Engineer: The target is a HypF-associated Ni,Fe-hydrogenase maturation factor from Verrucomicrobiota.

Target sequence: MSAAPPPHLLVIGYGNTLRRDDGVGPRVAAAVGAMNLPGVQALAQHQLVPELAEPVANAAAVIFVDADVNAQGEIALREVMARGEGEVFAHAADPSSLLALAGQLFGRQPPAWTLSIPVADLGFGEGVSPRAEAGFQVALELIRAHARQFGHSRD

Starting binder sequence: DRYRVRFGGLTYEVLEITVRIDEDGVPHVSLRARLYDENDPDADDEIILNFDNLSDFLEWLAQ

The predicted pose of the binder on its target:
């Protein structure tokens, strides 16, 4: 029995697809998965949960993708720092807390990033706004570029 | 394993990439980076590089 090697890059897109633009994170993860990039694994999630600590700890790098409710914001890829020791119990519902939990449980905190996509509509329903769609396309290009830097494929 | 790019004999540690899409649909990229000095690991100068479009940024990254 053999397991696939841990990914060079783990992309976790999270959000509620029943609330229009809040589903942009999972949509990005699904699109990344369909690209079949070497060394890249993608997970689409409704929310971050403690069970993700193990795959996070095992990846060489992680990108967390979600909606940014600030409609005036930019698409942003930012480094994530693990949450301080005193707040780990509060939640594993955000990237900083999940990184802290990965360190606590598995002894590893990989370099991690958030990729936030500005959204315009979190109302009940499906589909995404034009702003979220434009950000989705840019996000895919940034992830592809990031994957080349971490998950560099060898001939 | 930091997100690093070598360009022009210098090493840039990528801290933040932001993209603003203008009214013509052109994505303008701002890179915030730390300029890495191997001879003084405590020195960390942060700089901002701007690119007129996503293609120029992606080409710069591919160095």
């Amino acid at each position: 029995m053999s397991a696939a090697p841990p990914p060079h890059l783990l992309v976790i897109g999270y959000g509620n697809t029943l609330r229009r633009d809040d589903g942009v994170g999972p949509r990005v993860a699904a699109a990344v998965g369909a690209m079949n990039l070497p060394g890249v694994q993608a997970l689409a999630q409704h929310q971050l949960v403690p069970e993700l600590a193990e795959p996070v700890a095992n990846a060489a790098a992680v990108i967390f993708v979600d909606a940014d409710v600030n409609a005036q914001g930019e698409i942003a890829l930012r480094e994530v720092m693990a949450r301080g020791e005193g707040e780990v119990f509060a939640h594993a519902a955000d990237p900083s807390s999940l990184l802290a939990l990965a360190g606590q449980l598995f002894g590893r905190q990989p370099p991690a990033w958030t990729l936030s996509i500005p959204v315009a509509d979190l109302g009940f329903g499906e589909g995404v706004s034009p702003r979220a769609e434009a950000g989705f396309q840019v996000a895919l290009e940034l992830i592809r570029a990031h994957a080349r830097q971490f998950g560099h494929s060898r001939d | 394993d930091r997100y690093r790019v070598r360009f022009g004999g210098l090493t840039y540690e990528v801290l933040e990439i932001t993209v603003r899409i203008d009214e013509d649909g052109v994505p303008h990229v701002s890179l915030r980076a730390r300029l890495y000095d191997e001879n003084d690991p405590d020195a960390d100068d942060e700089i901002i590089l701007n690119f007129d479009n996503l293609s120029d940024f992606l080409e710069w990254l591919a160095q």

Analyst: All structures and binding effects here are computed predictions, not measurements.

Engineer: Verdict on L54G with L58M?

Analyst: Predicted to be very detrimental. In the binder's helix, Leu54 rests against target Glu141, while Leu58 grazes Glu141 and Ala145. The variant has no reliable docking position. Glycine removes a side chain and tends to destabilize helices, a plausible but unisolated cause. The starting design remains the reference.

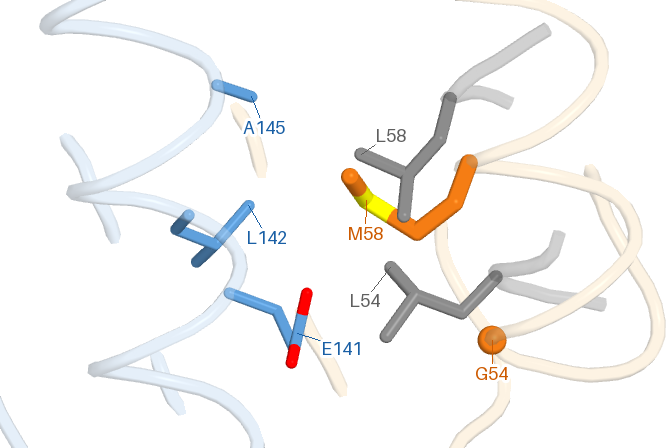
L54G and L58M near target Glu141, Leu142 and Ala145, with old side chains gray, new ones orange and target residues blue. Each close-up shows one of several predicted models, with close polar atoms joined by dashes; a bond that most other predictions lack is treated as absent in the text.

Engineer: Give a verdict on D1W with V19R: tighter, looser or the same?

Analyst: Much looser in the prediction, with no dependable placement. Binder Asp1 only brushes target Pro111 and Phe150, but Val19, on the binder's second strand, makes a backbone hydrogen bond to target Ile75 and nestles against Ile75 and Val138. Arginine's charge probably suits that greasy spot poorly.

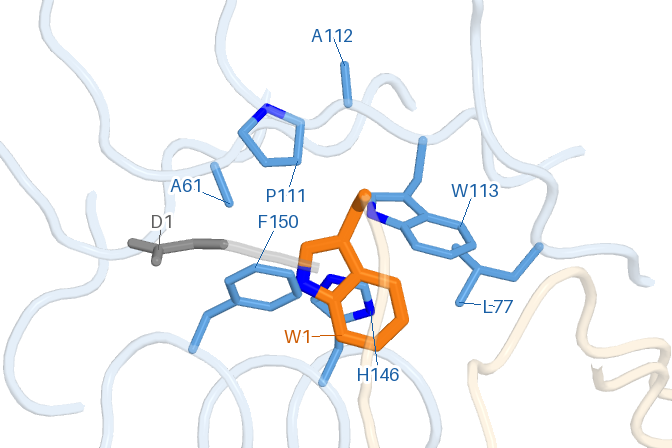
D1W, overlaid on the earlier design's pose, near target Pro111, Trp113 and Phe150.

Engineer: Do I17V and V19Y make this a better binder?

Analyst: No, a worse one, as modelled. Both strand positions keep their backbone bonds, but the shorter Val17 loses side-chain contact with target Leu77. Tyr19 still meets target Ile75 and Val138, while binder Ile21 lets go of Ile75 and Ala134, perhaps displaced by the ring.

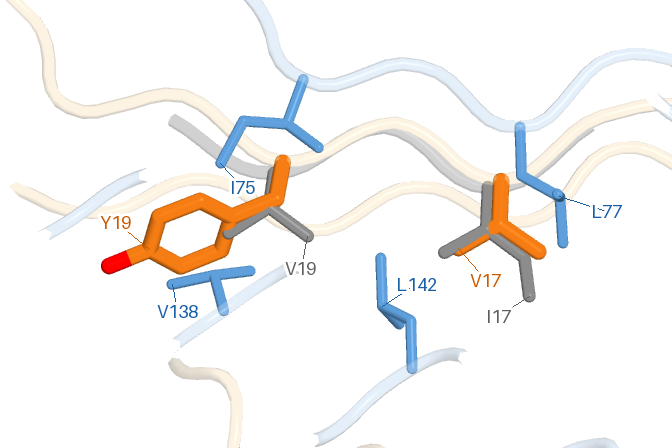
I17V and V19Y beside target Ile75, Leu77, Val138 and Leu142.

Engineer: Does the variant with D1K and V19Q hold the target more tightly?

Analyst: Seemingly not; its predicted grip loosens sharply, and no trustworthy complex emerges. Glutamine is uncharged, so if binder position 19 is responsible, polarity alone may be unwelcome beside target Ile75 and Val138.

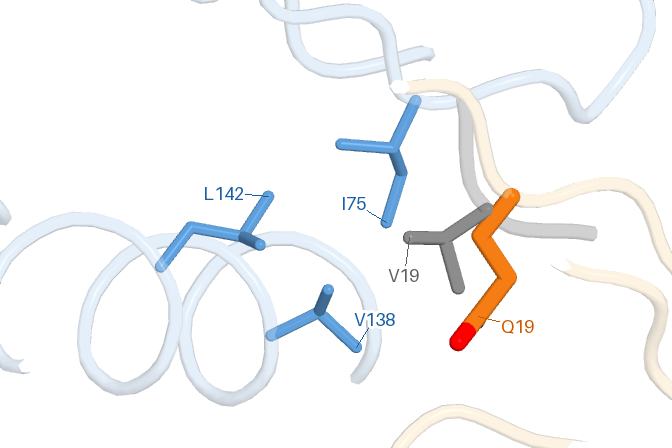
V19Q beside target Ile75, Val138 and Leu142.

Engineer: Say whether Y3W with T18L hurts or helps.

Analyst: It helps predicted binding. In the binder's opening loop, Tyr3 lies against target Trp113, His146, Gln149 and Phe150. The broader Trp3 trades Phe150 for Leu77 and Ala145. Leu18 keeps threonine's partners, target Glu74 and Ala76, with a greasier side chain. Binder Asp1 and Arg4 gain backbone hydrogen bonds to target Ala60 and Gln149, respectively, though binder Ile17 loses side-chain contact with Leu77. Either edit could supply the benefit, and both enter the reference.

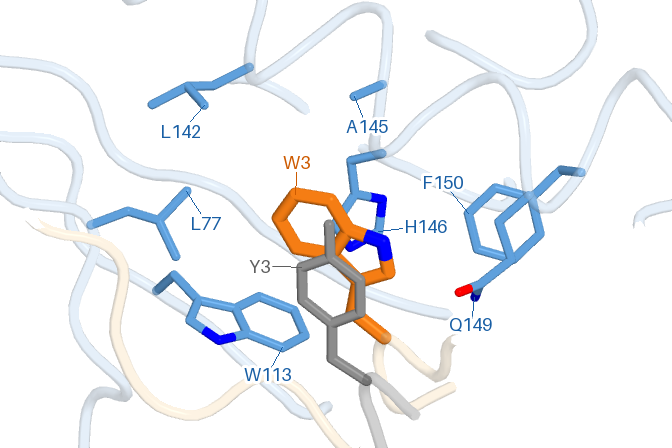
Y3W among target Leu77, Trp113, Ala145, His146, Gln149 and Phe150.

Engineer: Verdict on V5A with R20K?

Analyst: Predicted neutral. Position 5, on the binder's first strand, has no lasting target contact either way. Lys20 leans on target Glu74 as arginine does and keeps the positive charge. The reference stands.

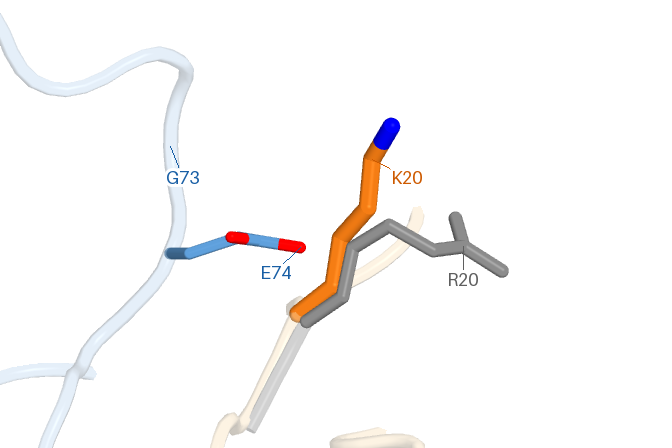
R20K beside target Gly73 and Glu74.

Engineer: Tighter, looser or the same with I17Y and R20I?

Analyst: Looser, computationally. Binder Ile17 now sits against target Leu142; Tyr17 adds Leu77 and a hydrogen bond to His146. Ile20 still meets target Glu74, without the complementary charge. However, binder Asp1 loses Ala60 and Phe150, and Trp3 loses Ala145. The new ring may crowd the opening loop, offsetting its own gains.

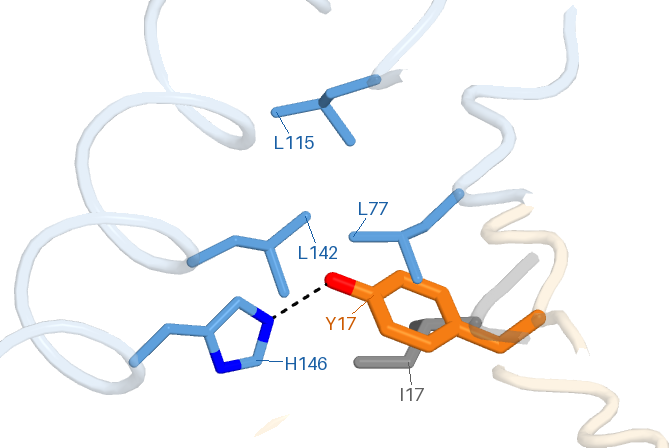
I17Y near target Leu77, Leu142 and His146.

Engineer: Do E16K and Q63E improve the binder?

Analyst: No, it is predicted to be about the same. Binder Glu16 forms a salt bridge with target Arg78, whereas Lys16 stays alongside despite the like charge. The binder's terminal position 63 has no persistent contact either way. The bridge appears dispensable, perhaps because water screens it.

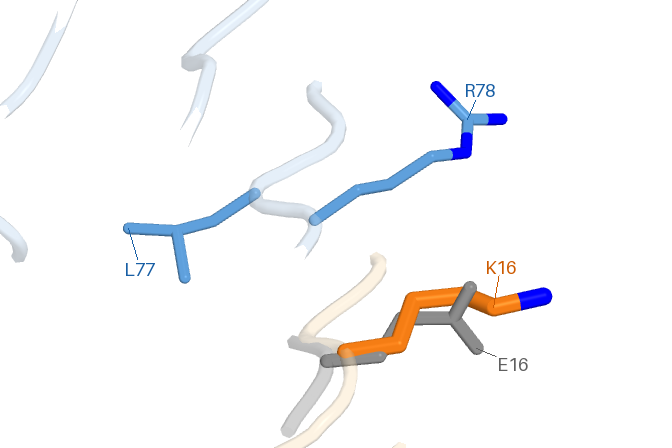
E16K beside target Leu77 and Arg78.

Engineer: Does the variant with D1V and V5E hold on more tightly?

Analyst: Seemingly not; its modelled grip stays similar. Binder Val1 keeps the backbone bond to target Ala60 and leans there instead of on Phe150. The previously idle position 5 gains a salt bridge to target Arg148. Losses elsewhere, including binder Arg4's bond to Gln149, may cancel that.

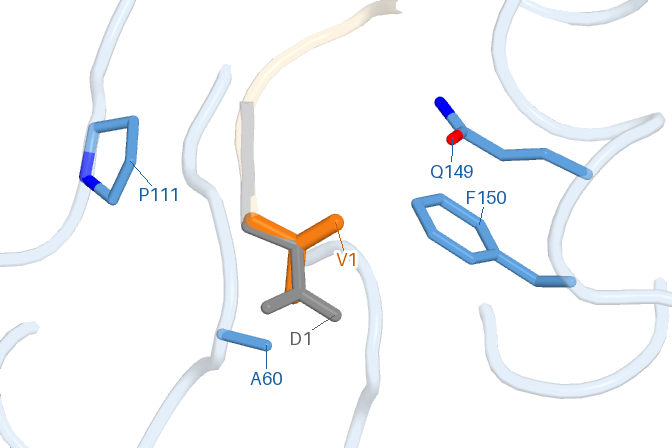
D1V near target Ala60, Pro111, Gln149 and Phe150.

Engineer: Does V5Y with L58S hurt or help?

Analyst: It hurts, by prediction. Binder Tyr5 merely skims target Ala145 and Gln149, while Ser58 gives up leucine's contact with target Glu141. A small polar residue probably supports this face of the binder's helix less well, though the edits are not separated.

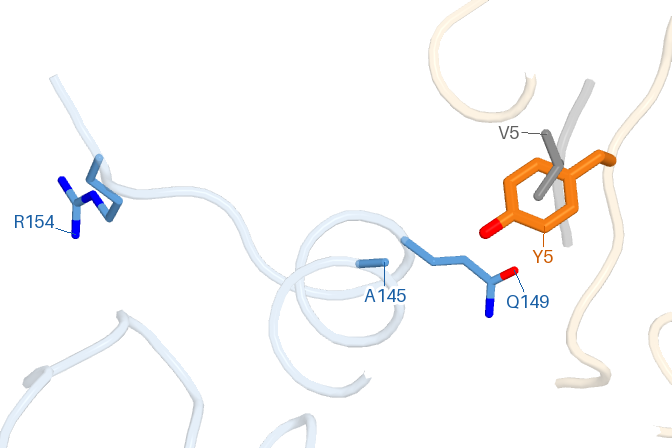
V5Y near target Ala145, Gln149 and Arg154.

Engineer: Verdict on V5W with I17V?

Analyst: Predicted detrimental. Binder Trp5, like valine, finds no regular partner. Val17 keeps its backbone bond but touches target Leu77 instead of Leu142. Both variants carrying I17V fare worse, suggesting that isoleucine's extra reach matters.

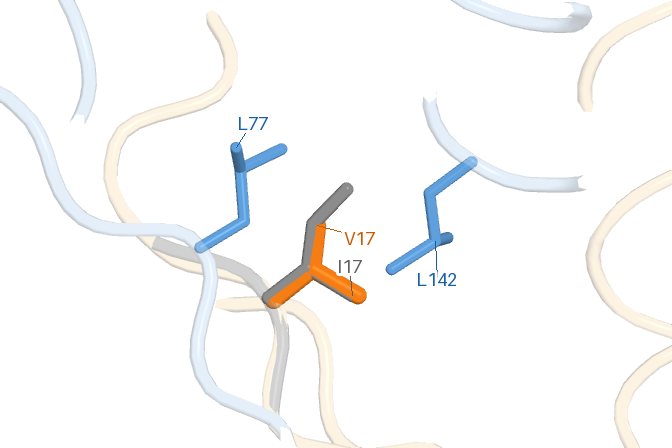
I17V beside target Leu77 and Leu142.

Engineer: Your verdict on V19F with F57L: tighter, looser or the same?

Analyst: About the same, as computed. Binder Phe19 retains target Ile75 and Val138, and helix position 57 stays at the fringe of target Leu142. Binder Ile21 loses its contacts, as with Tyr19, so that loss need not be costly. A nonpolar ring seems tolerable at 19, at least alongside Leu57.

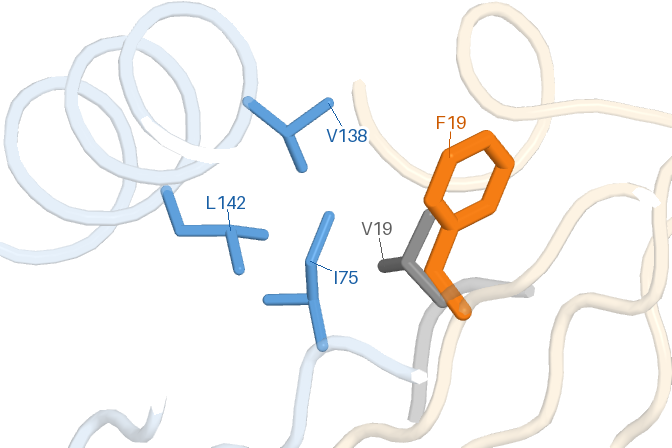
V19F beside target Ile75, Val138 and Leu142.

Engineer: Do D1E and L61V make a better binder?

Analyst: No, the prediction hardly differs. Binder Glu1 preserves aspartate's charge, its backbone bond to target Ala60 and its contact with Phe150. Helix position 61 only grazes target Ala145 with either side chain.

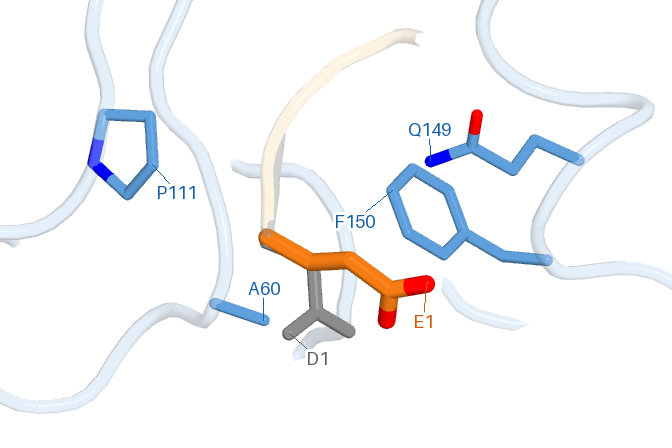
D1E near target Ala60, Pro111, Gln149 and Phe150.

Engineer: Does the variant with I17W and R20Q grip more tightly?

Analyst: Seemingly not; predicted binding is far weaker, with no credible docked arrangement. Binder Ile17 fits against target Leu142 while its backbone pairs with Leu77, and tryptophan may be too bulky there. Gln20 also removes the positive charge beside target Glu74.

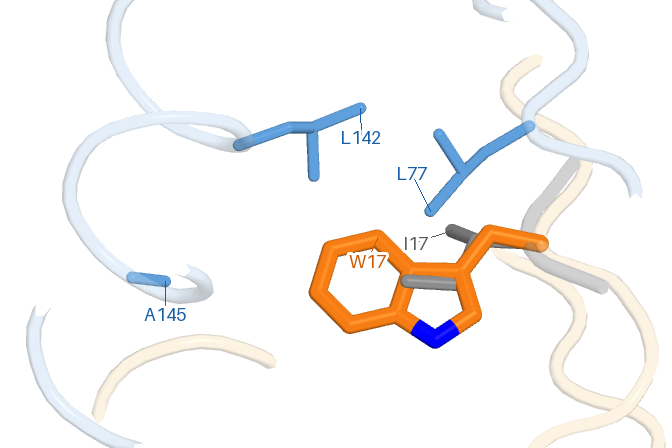
I17W near target Leu77, Leu142 and Ala145.

Engineer: Say whether F57Y with L61I hurts or helps.

Analyst: It hurts in the model. Both binder helix positions stay peripheral: Tyr57 brushes target His146 as well as Leu142, and Ile61 brushes Gln149 as well as Ala145. Meanwhile, binder Asp1 loses Ala60 and Phe150, and Trp3 shifts from Ala145 to Phe150. That loop disturbance may explain the decline.

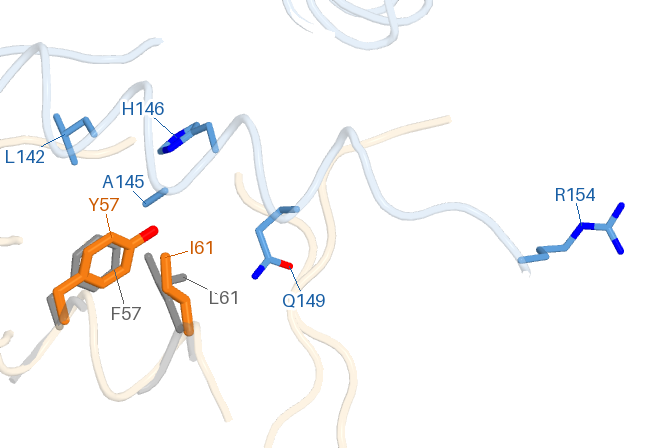
F57Y and L61I near target Leu142, Ala145, His146 and Gln149.

Engineer: Verdict on L18V with V19L?

Analyst: Expected to be detrimental. Binder Val18 keeps target Glu74 but no longer reaches Ala76. Leu19 retains valine's partners, while binder Ile21 loses target Ala134. Both edits stay hydrophobic, so shape is the likelier issue.

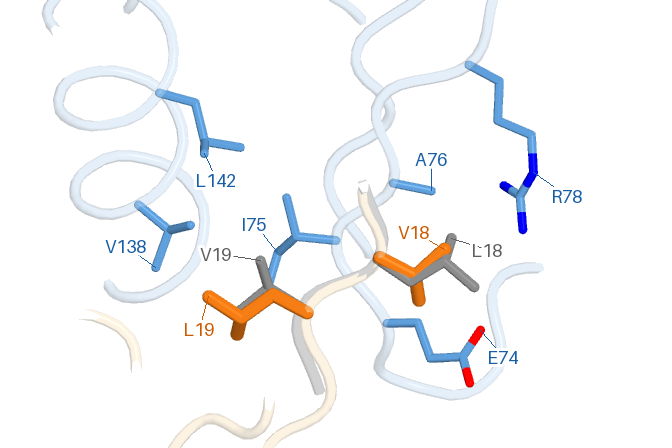
L18V and V19L near target Glu74, Ile75, Ala76 and Val138.

Engineer: Tighter, looser or the same with L15N and V19E?

Analyst: Predicted much looser, with no convincing binding position. Binder Leu15 pairs its backbone with target Glu79, and asparagine is a poorer strand former. Glu19 would bring a charge against target Ile75 and Val138, likely at the cost of shedding water.

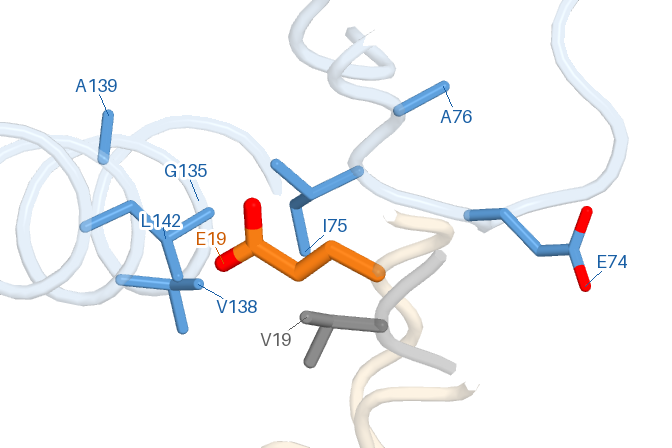
V19E, overlaid on the earlier design's pose, near target Ile75, Val138 and Leu142.

Engineer: Do R2G and V19Q make this a better binder?

Analyst: No, a far worse one, by prediction. Binder Arg2 has a salt bridge to target Glu79 and rests on Pro111; glycine leaves only glancing contacts. Gln19 keeps its backbone bond and Val138 but loses side-chain contact with Ile75, as does binder Ile21. Both V19Q variants fall steeply with different companion edits, which points toward glutamine.

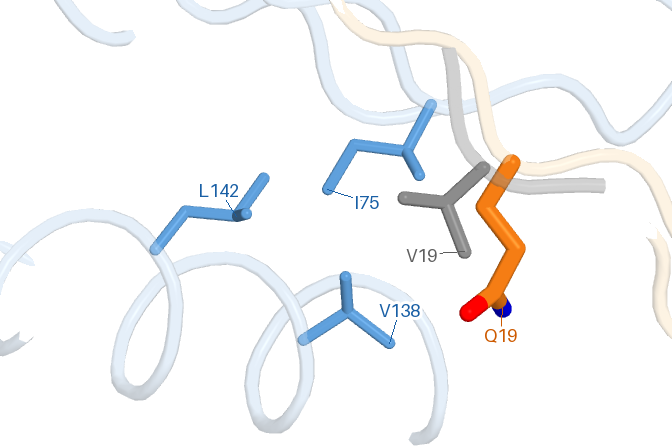
V19Q near target Ile75, Val138 and Leu142.

Engineer: Does the variant with D1M and G8E hold on more tightly?

Analyst: Seemingly yes, according to the prediction. Binder Met1 keeps the backbone bond to target Ala60 and the contact with Phe150, whose ring may suit methionine better than aspartate. Loop position 8 has no sustained target contact before or after, and binder Val14 gains a backbone hydrogen bond to target Trp113. These contacts do not settle which edit helps. Both join the reference.

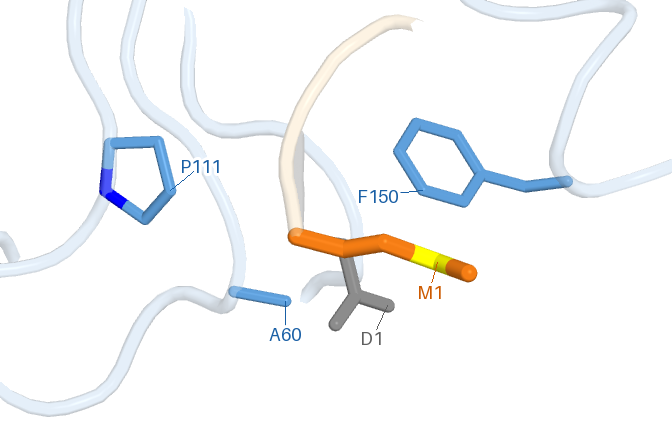
D1M near target Ala60, Pro111 and Phe150.

Engineer: Which design is best overall?

Analyst: That one, carrying D1M, Y3W, G8E and T18L. Its predicted binding is far better than the starting design's, and its interface is modelled with confidence.

Final binder sequence: MRWRVRFEGLTYEVLEILVRIDEDGVPHVSLRARLYDENDPDADDEIILNFDNLSDFLEWLAQ

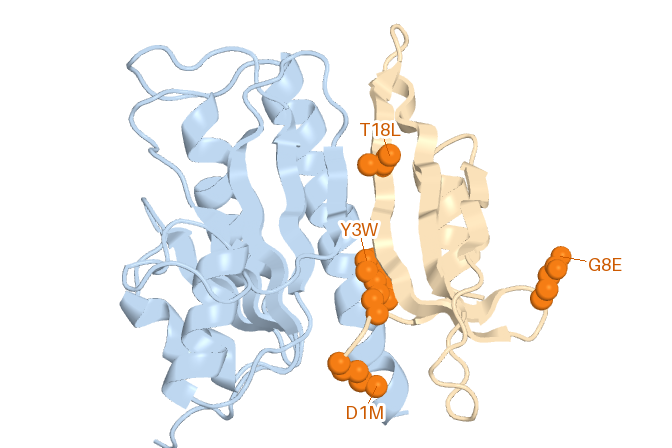
The final complex, with the target pale blue, the binder pale orange and side chains that differ from the start as orange spheres.

Engineer: What does this target want from a binder?

Analyst: The predictions favor a strand that pairs binder positions 15, 17 and 19 with the backbone of target Glu79, Leu77 and Ile75. They prefer isoleucine at 17, against target Leu142, and a nonpolar residue at 19, against Ile75 and Val138, where valine serves and phenylalanine appears tolerated. Binder Leu18 covers target Glu74 and Ala76, and Ile21 extends the hydrophobic contact to Ala134.

In the binder's opening loop, the favored combination is Met1 by target Phe150, Arg2 by Glu79, and Trp3 among Leu77, Trp113, Ala145, His146 and Gln149. On the binder's helix, it keeps Leu54 and Leu58 against target Glu141. Salt bridges from binder positions 5 and 16 look optional.

The predictions argue most consistently against polar or charged residues at binder position 19. They also disfavor valine or large rings at 17, and stripping down the leucines at 54 and 58. Since every variant pairs its edits, these preferences for individual positions remain inferences.